Shaping a minibinder against a cyclic nucleotide-binding domain

The most distinctive residue of this site is a phenylalanine on a target loop, just ahead of a pair of prolines, with a largely nonpolar helix face nearby. The target is a cyclic nucleotide-binding domain-containing protein from Verrucomicrobiota, and the binder is an 83-residue minibinder. All structures here are computed, and every verdict on binding comes from a prediction about the interface, not from a measurement.

Target sequence: MQEDLQGIIEQQPFFRGVDQGHIAILAKLACRVHFAPGHIIAHEGDDARHFYVVLRGKIELEAYVPPQGQVPIQAVGPGEALGWAWLFPPYQWHFTARVVEETDALVWETAELRAEADKDPRFGYELASRLAEVLHKRLSAAHAHLVGFYAPFPDE

Starting binder: GPFRFDFAKMSPILRQVALLQVAEYAEQALDPELSPIVRQVFANAFFANYEAVREAVRDGVLDPDDPLVRLLKRRFREVRRAQ

In silico complex, binder last:
Amino acid sequence: MQEDLQGIIEQQPFFRGVDQGHIAILAKLACRVHFAPGHIIAHEGDDARHFYVVLRGKIELEAYVPPQGQVPIQAVGPGEALGWAWLFPPYQWHFTARVVEETDALVWETAELRAEADKDPRFGYELASRLAEVLHKRLSAAHAHLVGFYAPFPDE
Amino acid sequence: GPFRFDFAKMSPILRQVALLQVAEYAEQALDPELSPIVRQVFANAFFANYEAVREAVRDGVLDPDDPLVRLLKRRFREVRRAQ
Repeated sequence: MQEDLQGIIEQQPFFRGVDQGHIAILAKLACRVHFAPGHIIAHEGDDARHFYVVLRGKIELEAYVPPQGQVPIQAVGPGEALGWAWLFPPYQWHFTARVVEETDALVWETAELRAEADKDPRFGYELASRLAEVLHKRLSAAHAHLVGFYAPFPDE
Repeated sequence: GPFRFDFAKMSPILRQVALLQVAEYAEQALDPELSPIVRQVFANAFFANYEAVREAVRDGVLDPDDPLVRLLKRRFREVRRAQ
């Protein structure tokens, strides 16, 4: 049975509210990929050539920390995006990404995403806005907890 | 070494999103649910990128009164104290 990639993309909360024309472009350009545990998706500093949304499984971001070696620092699971570095100069992976469970993901070649953003700047803006919303929600929750915009502390 | 954003090459919208990502590194550096070694990784990523923010402010690329820039300045002091 062949999967409907547009339907899969539309079901991801990350894409909720994205213009239907842009969803159609994403669906046209997406492929599905499977990774076995142990696979290295990218090393820190590599060119950001692919963008992913995890459908199932688990990926860990890693940093090298002497003398411990590669240290897992963050997990990326179902519904979460990976490889946002293609939006930001100098377009390089910030951390190594290793697959730690059998993983299925949607994948895009970033050259194709960039070509679409060049043709339609609203496409690029919309993807950047989705990332900004994710980060803003995380920051707003932490900000409300830590700062509570009430009165500045002396060390602010 | 830690990745650094190149703010000068970004549109104003991308600069804001990058500043949010730098803020996320600071939040992770201060997150008591993370191990000390993981917090240190995020602290290093934050310090490298906060230096890029300071350079961008000095060069007129970022506004020192931008709310996110001001937030990062406060987080810098907090992350330094937590080290």

That phenylalanine is the target's F88. The binder's N-terminal loop and first helix surround it, the helix continues along target residues Y125 to L139, and the second helix covers the strands around target I73. Each step is compared with the reference, meaning the best design so far. Mutations are always in the binder.

Step 1 combines L20→M in the first helix with F42→V in the second, and predicted affinity falls. Methionine keeps the leucine's contacts with target A132 and L135 and adds H136, L139 and Y150. Valine, however, is too short to reach target I73 and F95 as the phenylalanine does. That loss is a plausible cause, though the two mutations aren't separated.

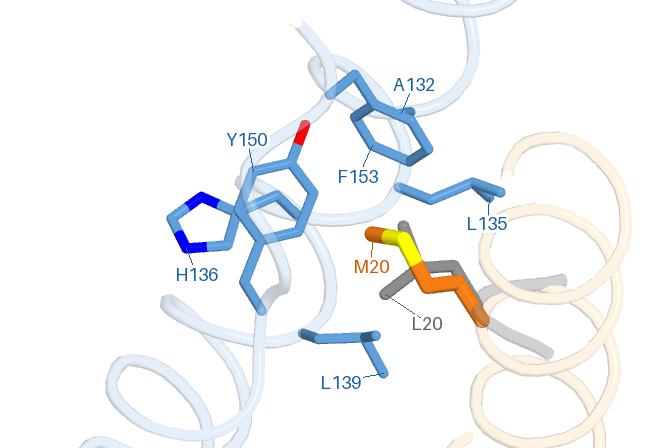
L20→M near target A132, L135, H136, L139 and Y150, with the old side chain gray, the new one orange and target residues blue. Each close-up shows one of several predicted models, with close polar atoms joined by dashes; the description keeps to bonds found in a majority of the models.

Step 2, I13→H with Q21→I in the first helix, is predicted to strengthen binding. Histidine keeps the contact with target Y125, reaches F153 and hydrogen-bonds to S129, which isoleucine's side chain cannot do. Position 21 leaves target L135 for W84 and F88, aromatic neighbors that suit a nonpolar residue. Either change could outweigh the hydrogen bond lost between binder Q28 and target Q74. Both enter the reference.

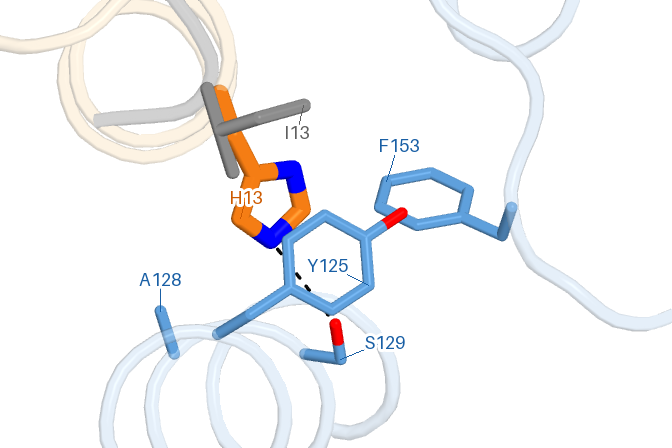
I13→H with target Y125, A128, S129 and F153.

With R4→K and M10→Q in the N-terminal loop, step 3 sends computed binding down. Position 4 only grazes target P90 either way. Methionine at 10 lies against target F88 and P89, while glutamine retains only P89, which suggests that an amide is a poor substitute beside the aromatic ring.

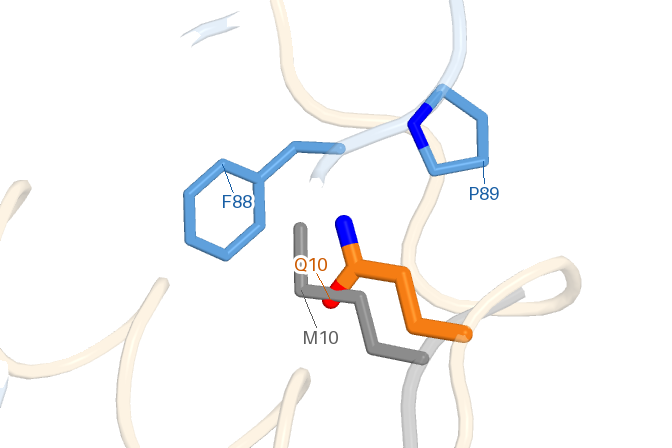
M10→Q beside target F88 and P89.

Step 4 tries L14→S in the first helix, and predicted affinity holds steady. Serine still touches target F88, as leucine does, so the larger side chain seems dispensable here. The reference keeps leucine.

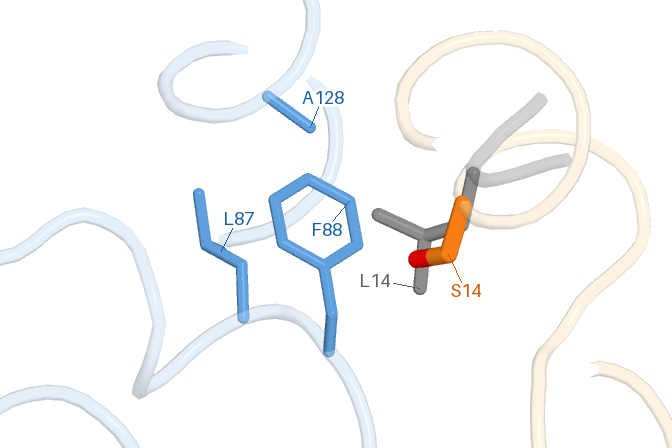
L14→S with target L87, F88 and A128.

F3→L in the loop and V41→I in the second helix make up step 5, which leaves computed binding about level. Leucine stays with target Q92 and H94 but lets go of P90. Isoleucine keeps target A63 and I73 and trades F95 for V65 and V71. Both swaps preserve nonpolar character, and neither is kept.

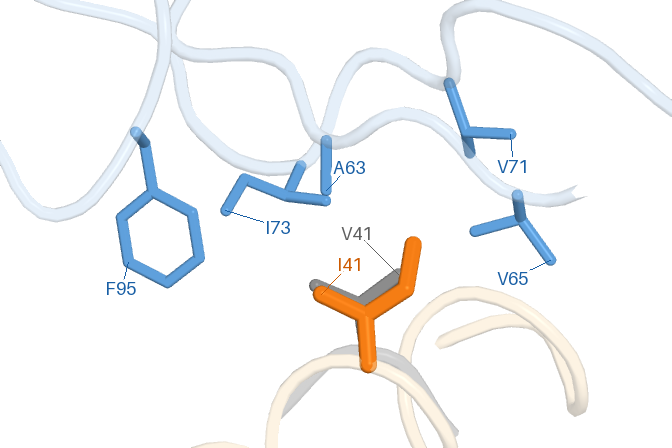
V41→I among target A63, V65, V71, I73 and F95.

Step 6 makes the single mutation L20→N, and predicted affinity falls sharply. In the reference, leucine rests against A132, L135 and H136 on the target helix, whereas asparagine merely brushes L135, L139 and F149. The likely problem is a short polar group that neither covers this greasy patch nor finds a hydrogen-bond partner.

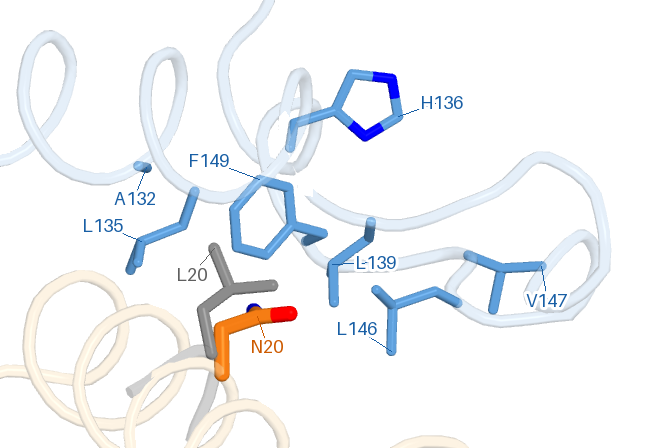
L20→N facing target A132, L135, H136, L139 and F149.

Step 7 pairs L14→H with V17→L, both in the first helix, and is predicted to weaken binding. Histidine adds target L87 to the F88 contact, and leucine meets the same target residues as valine: F88, A128, L131 and A132. Binder H13 loses its hydrogen bond to target S129, so the extra bulk may be nudging the helix out of place.

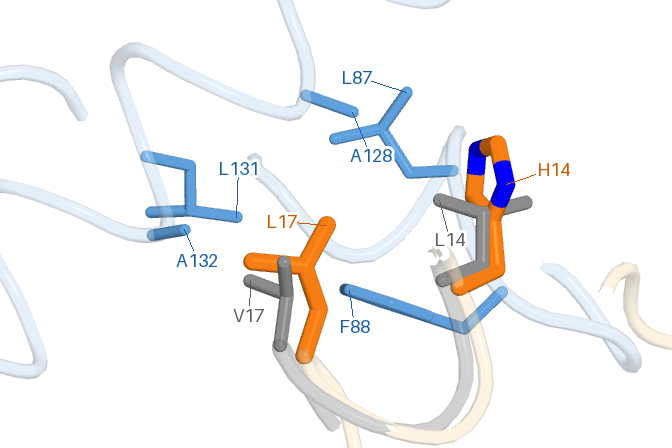
V17→L and L14→H against target L87, F88, A128, L131 and A132.

Computed binding goes up in step 8, with D6→Q in the loop. The backbone hydrogen bond to target P89 survives, and glutamine extends the contact from P89 to P90. A longer, uncharged side chain may suit the proline rings better than a carboxylate does. Q6 is carried forward.

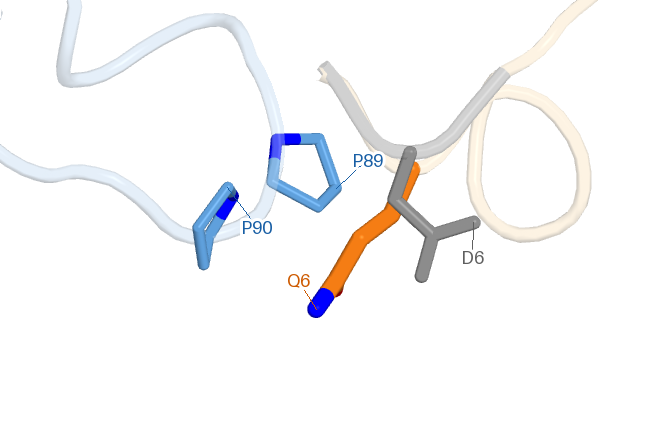
D6→Q next to target P89 and P90.

In step 9, M10→I plus L68→S in the third helix is predicted to weaken binding greatly. Isoleucine holds target F88 but loses P89, and hydrogen bonds from binder Q6 to target P89 and from binder H13 to the target Y125 backbone disappear. Position 68 has no lasting target contact before or after. Branching near the backbone could distort the loop, or serine could loosen the binder's own fold.

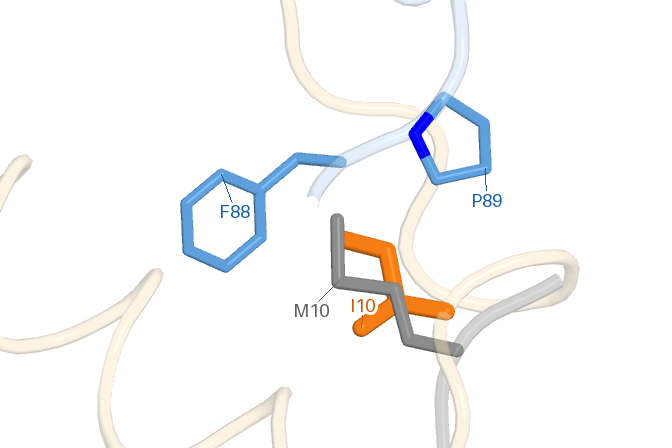
M10→I with target F88 and P89.

Step 10 brings M10→L together with A45→E in the second helix, and predicted affinity rises. Leucine keeps target F88 and gives up P89, while glutamate lies along target F95, which alanine hardly reaches. The loop rearranges: binder G1 gains a backbone hydrogen bond to target E44, binder F3 moves onto P89, and binder Q6 loses its backbone bond there. Leucine and isoleucine have the same partner at position 10, so that contact can't explain the opposite results; side-chain shape or the accompanying mutations might. L10 and E45 join the reference.

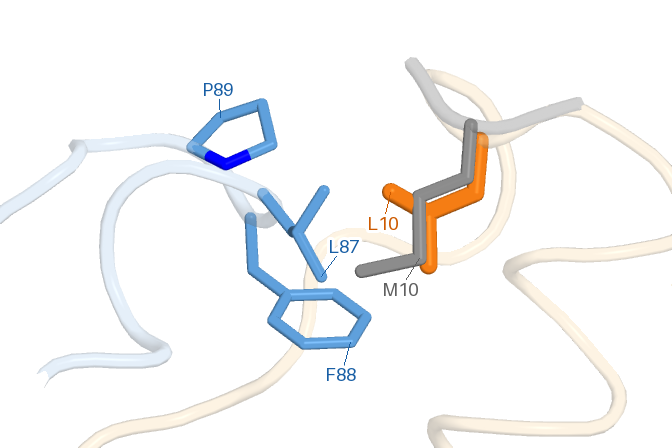
M10→L near target L87, F88 and P89.

Step 11 tests F3→L alone, with no real change in computed binding. Phenylalanine spans target P89, P90 and H94, leucine reaches only H94, and the bond from binder G1 to target E44 vanishes. These contacts at the tip of the chain appear to contribute little. F3 stays.

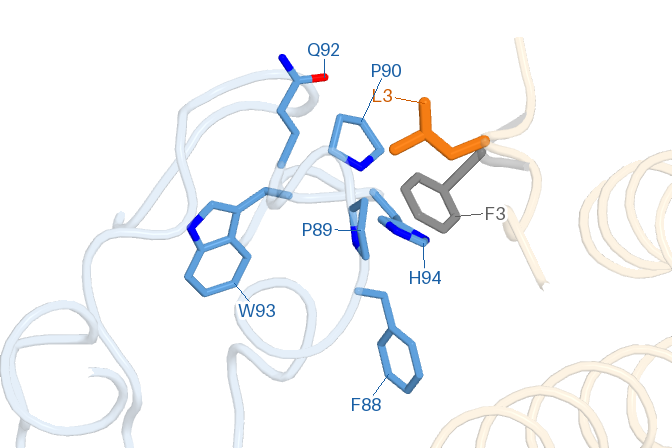
F3→L by target P89, P90, Q92 and H94.

Predicted affinity is essentially unchanged by step 12, F42→M with L68→M. Methionine at 42 maintains the contact with target I73, unlike the earlier valine, hinting that reach matters more than an aromatic ring. At 68, methionine only skims target L139. The reference stands.

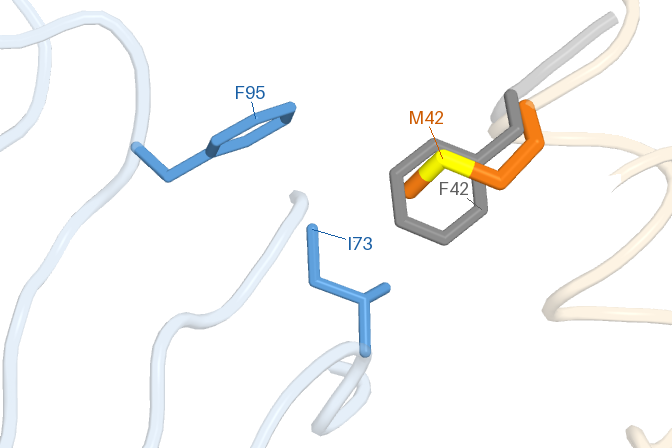
F42→M with target I73 and F95.

Step 13 introduces E24→T in the first helix and L71→A in the third, and computed binding stays about where it is. Threonine gives up the salt bridge to target R138, keeps L135 and picks up L139, while position 71 shifts from target F149 to L146. Binder Q28 regains its hydrogen bond to target Q74, so the salt bridge may be either minor or compensated. Neither mutation is adopted.

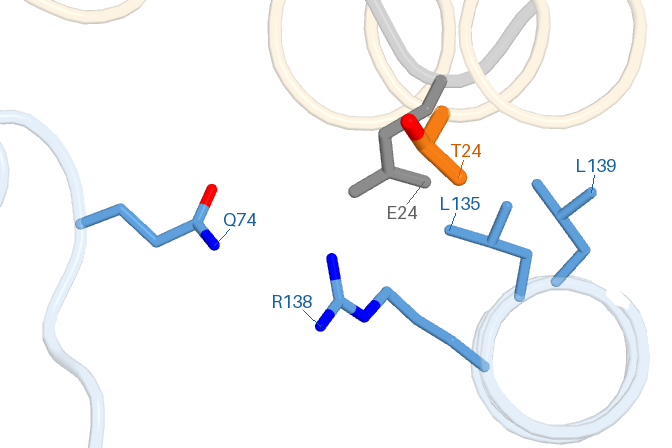
E24→T near target Q74, L135, R138 and L139.

K9→R in the loop, step 14, has little effect on predicted affinity. Both long, positively charged side chains lean on target P89, and arginine finds no new partner. Lysine remains.

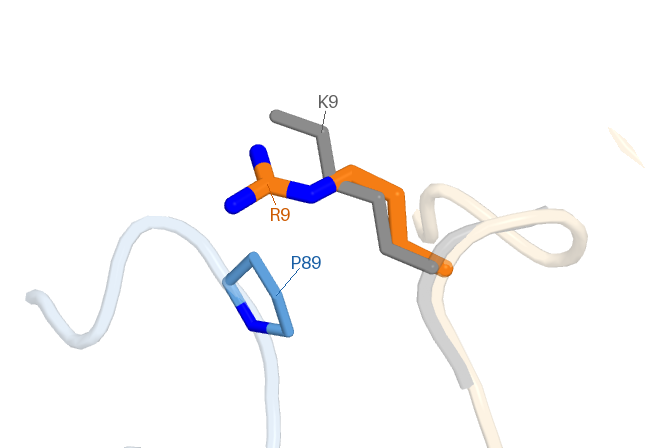
K9→R alongside target P89.

For step 15, L14→F and Q16→N in the first helix, computed binding goes down. Phenylalanine adds target A128 to the L87 and F88 contacts, and asparagine loses glutamine's faint touch on target F153. Position 14 tolerates serine, yet both designs with a ring there fare worse. Crowding is a reasonable guess, although each also carries another mutation.

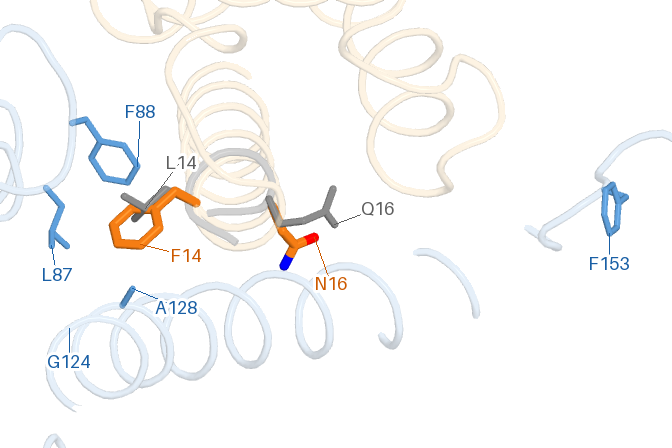
L14→F and Q16→N with target L87, F88, A128 and F153.

Step 16 makes H13→Y and V41→F, and predicted affinity falls steeply. Tyrosine preserves the hydrogen bond to target S129 and the Y125 contact, and spreads to A128, F153 and P154. Phenylalanine adds target F95 to A63 and I73. Meanwhile binder V17 loses target A128, and binder F3 loses P89. One or both larger rings may prop the surfaces apart, but the blame can't be assigned.

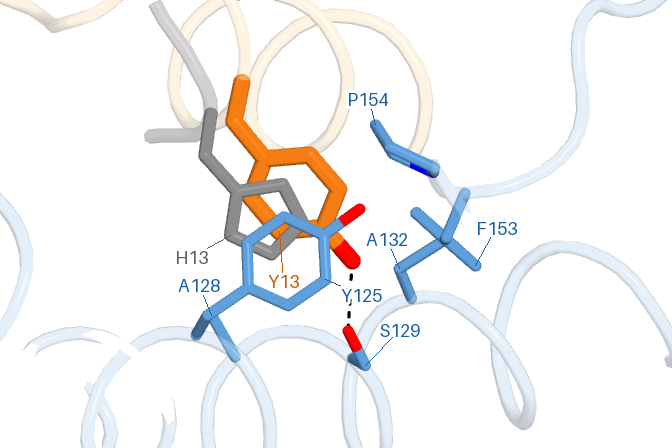
H13→Y among target Y125, A128, S129, F153 and P154.

V17→F on its own, in step 17, is predicted to weaken binding. Valine fits among target F88, A128 and L131. Phenylalanine drops A128 and extends to W84, L87, A132 and L135, while the binder's N-terminus loses contact with target E44 and F3 slips off P89. Together with the leucine variant, this suggests a space best filled by a small side chain, even when a larger one touches more.

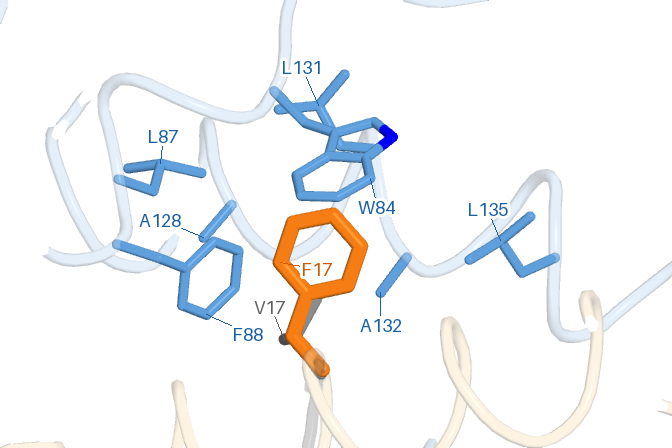
V17→F surrounded by target W84, L87, F88, A128, L131, A132 and L135.

Step 18, R74→I in the third helix, leaves predicted affinity much the same. Arginine only glances off target F149 and isoleucine makes no stable contact, as expected of a position at the rim. The mutation is not kept.

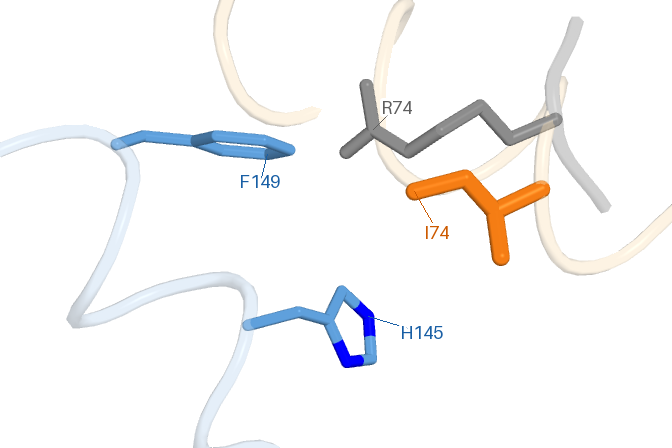
R74→I near target H145 and F149.

With Q16→R in the first helix, step 19 shows no clear movement in computed binding. Arginine trades a faint contact with target F153 for a firmer one with Y150, apparently to no net benefit, and the reference keeps glutamine.

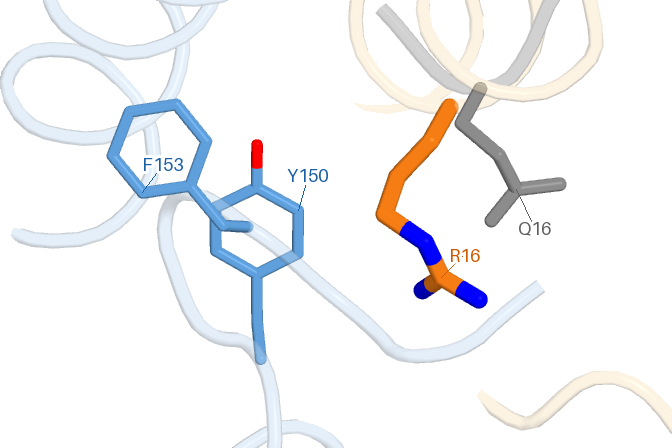
Q16→R with target Y150 and F153.

The best design overall is the one from step 10, carrying D6→Q, M10→L, I13→H, Q21→I and A45→E. Its predicted binding is much stronger than that of the start, and its interface is modelled with confidence.

Final binder: GPFRFQFAKLSPHLRQVALLIVAEYAEQALDPELSPIVRQVFANEFFANYEAVREAVRDGVLDPDDPLVRLLKRRFREVRRAQ

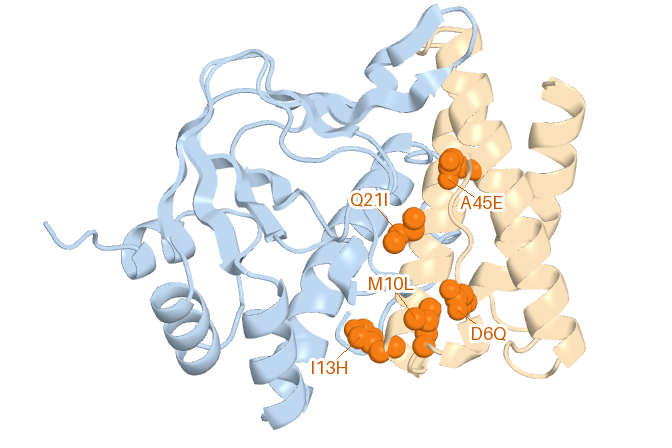
The whole final complex, with the target pale blue, the binder pale orange and side chains that differ from the start as orange spheres.

The predictions favor a binder that encloses target F88 with well-fitted nonpolar side chains, here F5, L10, L14, V17 and I21. Binder position 17 does best as valine, and position 14 can be small. Leucine at binder position 20, against target A132, L135 and H136, has the clearest support, since asparagine alone there brings a large predicted loss. Histidine at binder 13 offers both contact with target Y125 and a hydrogen bond to S129, though its predicted gain is shared with I21, as that of L10 is with E45. In the binder's loop, glutamine is favored over aspartate at 6.

On the strand side, the models favor valine or isoleucine at binder 41 and a nonpolar residue at 42 long enough to reach target I73. Binder positions 3, 9 and 74, and arginine at 16, show room for variation, and the salt bridge to target R138 looks replaceable. The things to avoid are a short polar residue at binder 20 and extra bulk at 17. On the weaker evidence of paired mutations, the predictions also disfavor glutamine or isoleucine at 10, rings at 14, valine at 42, and tyrosine at 13 combined with phenylalanine at 41.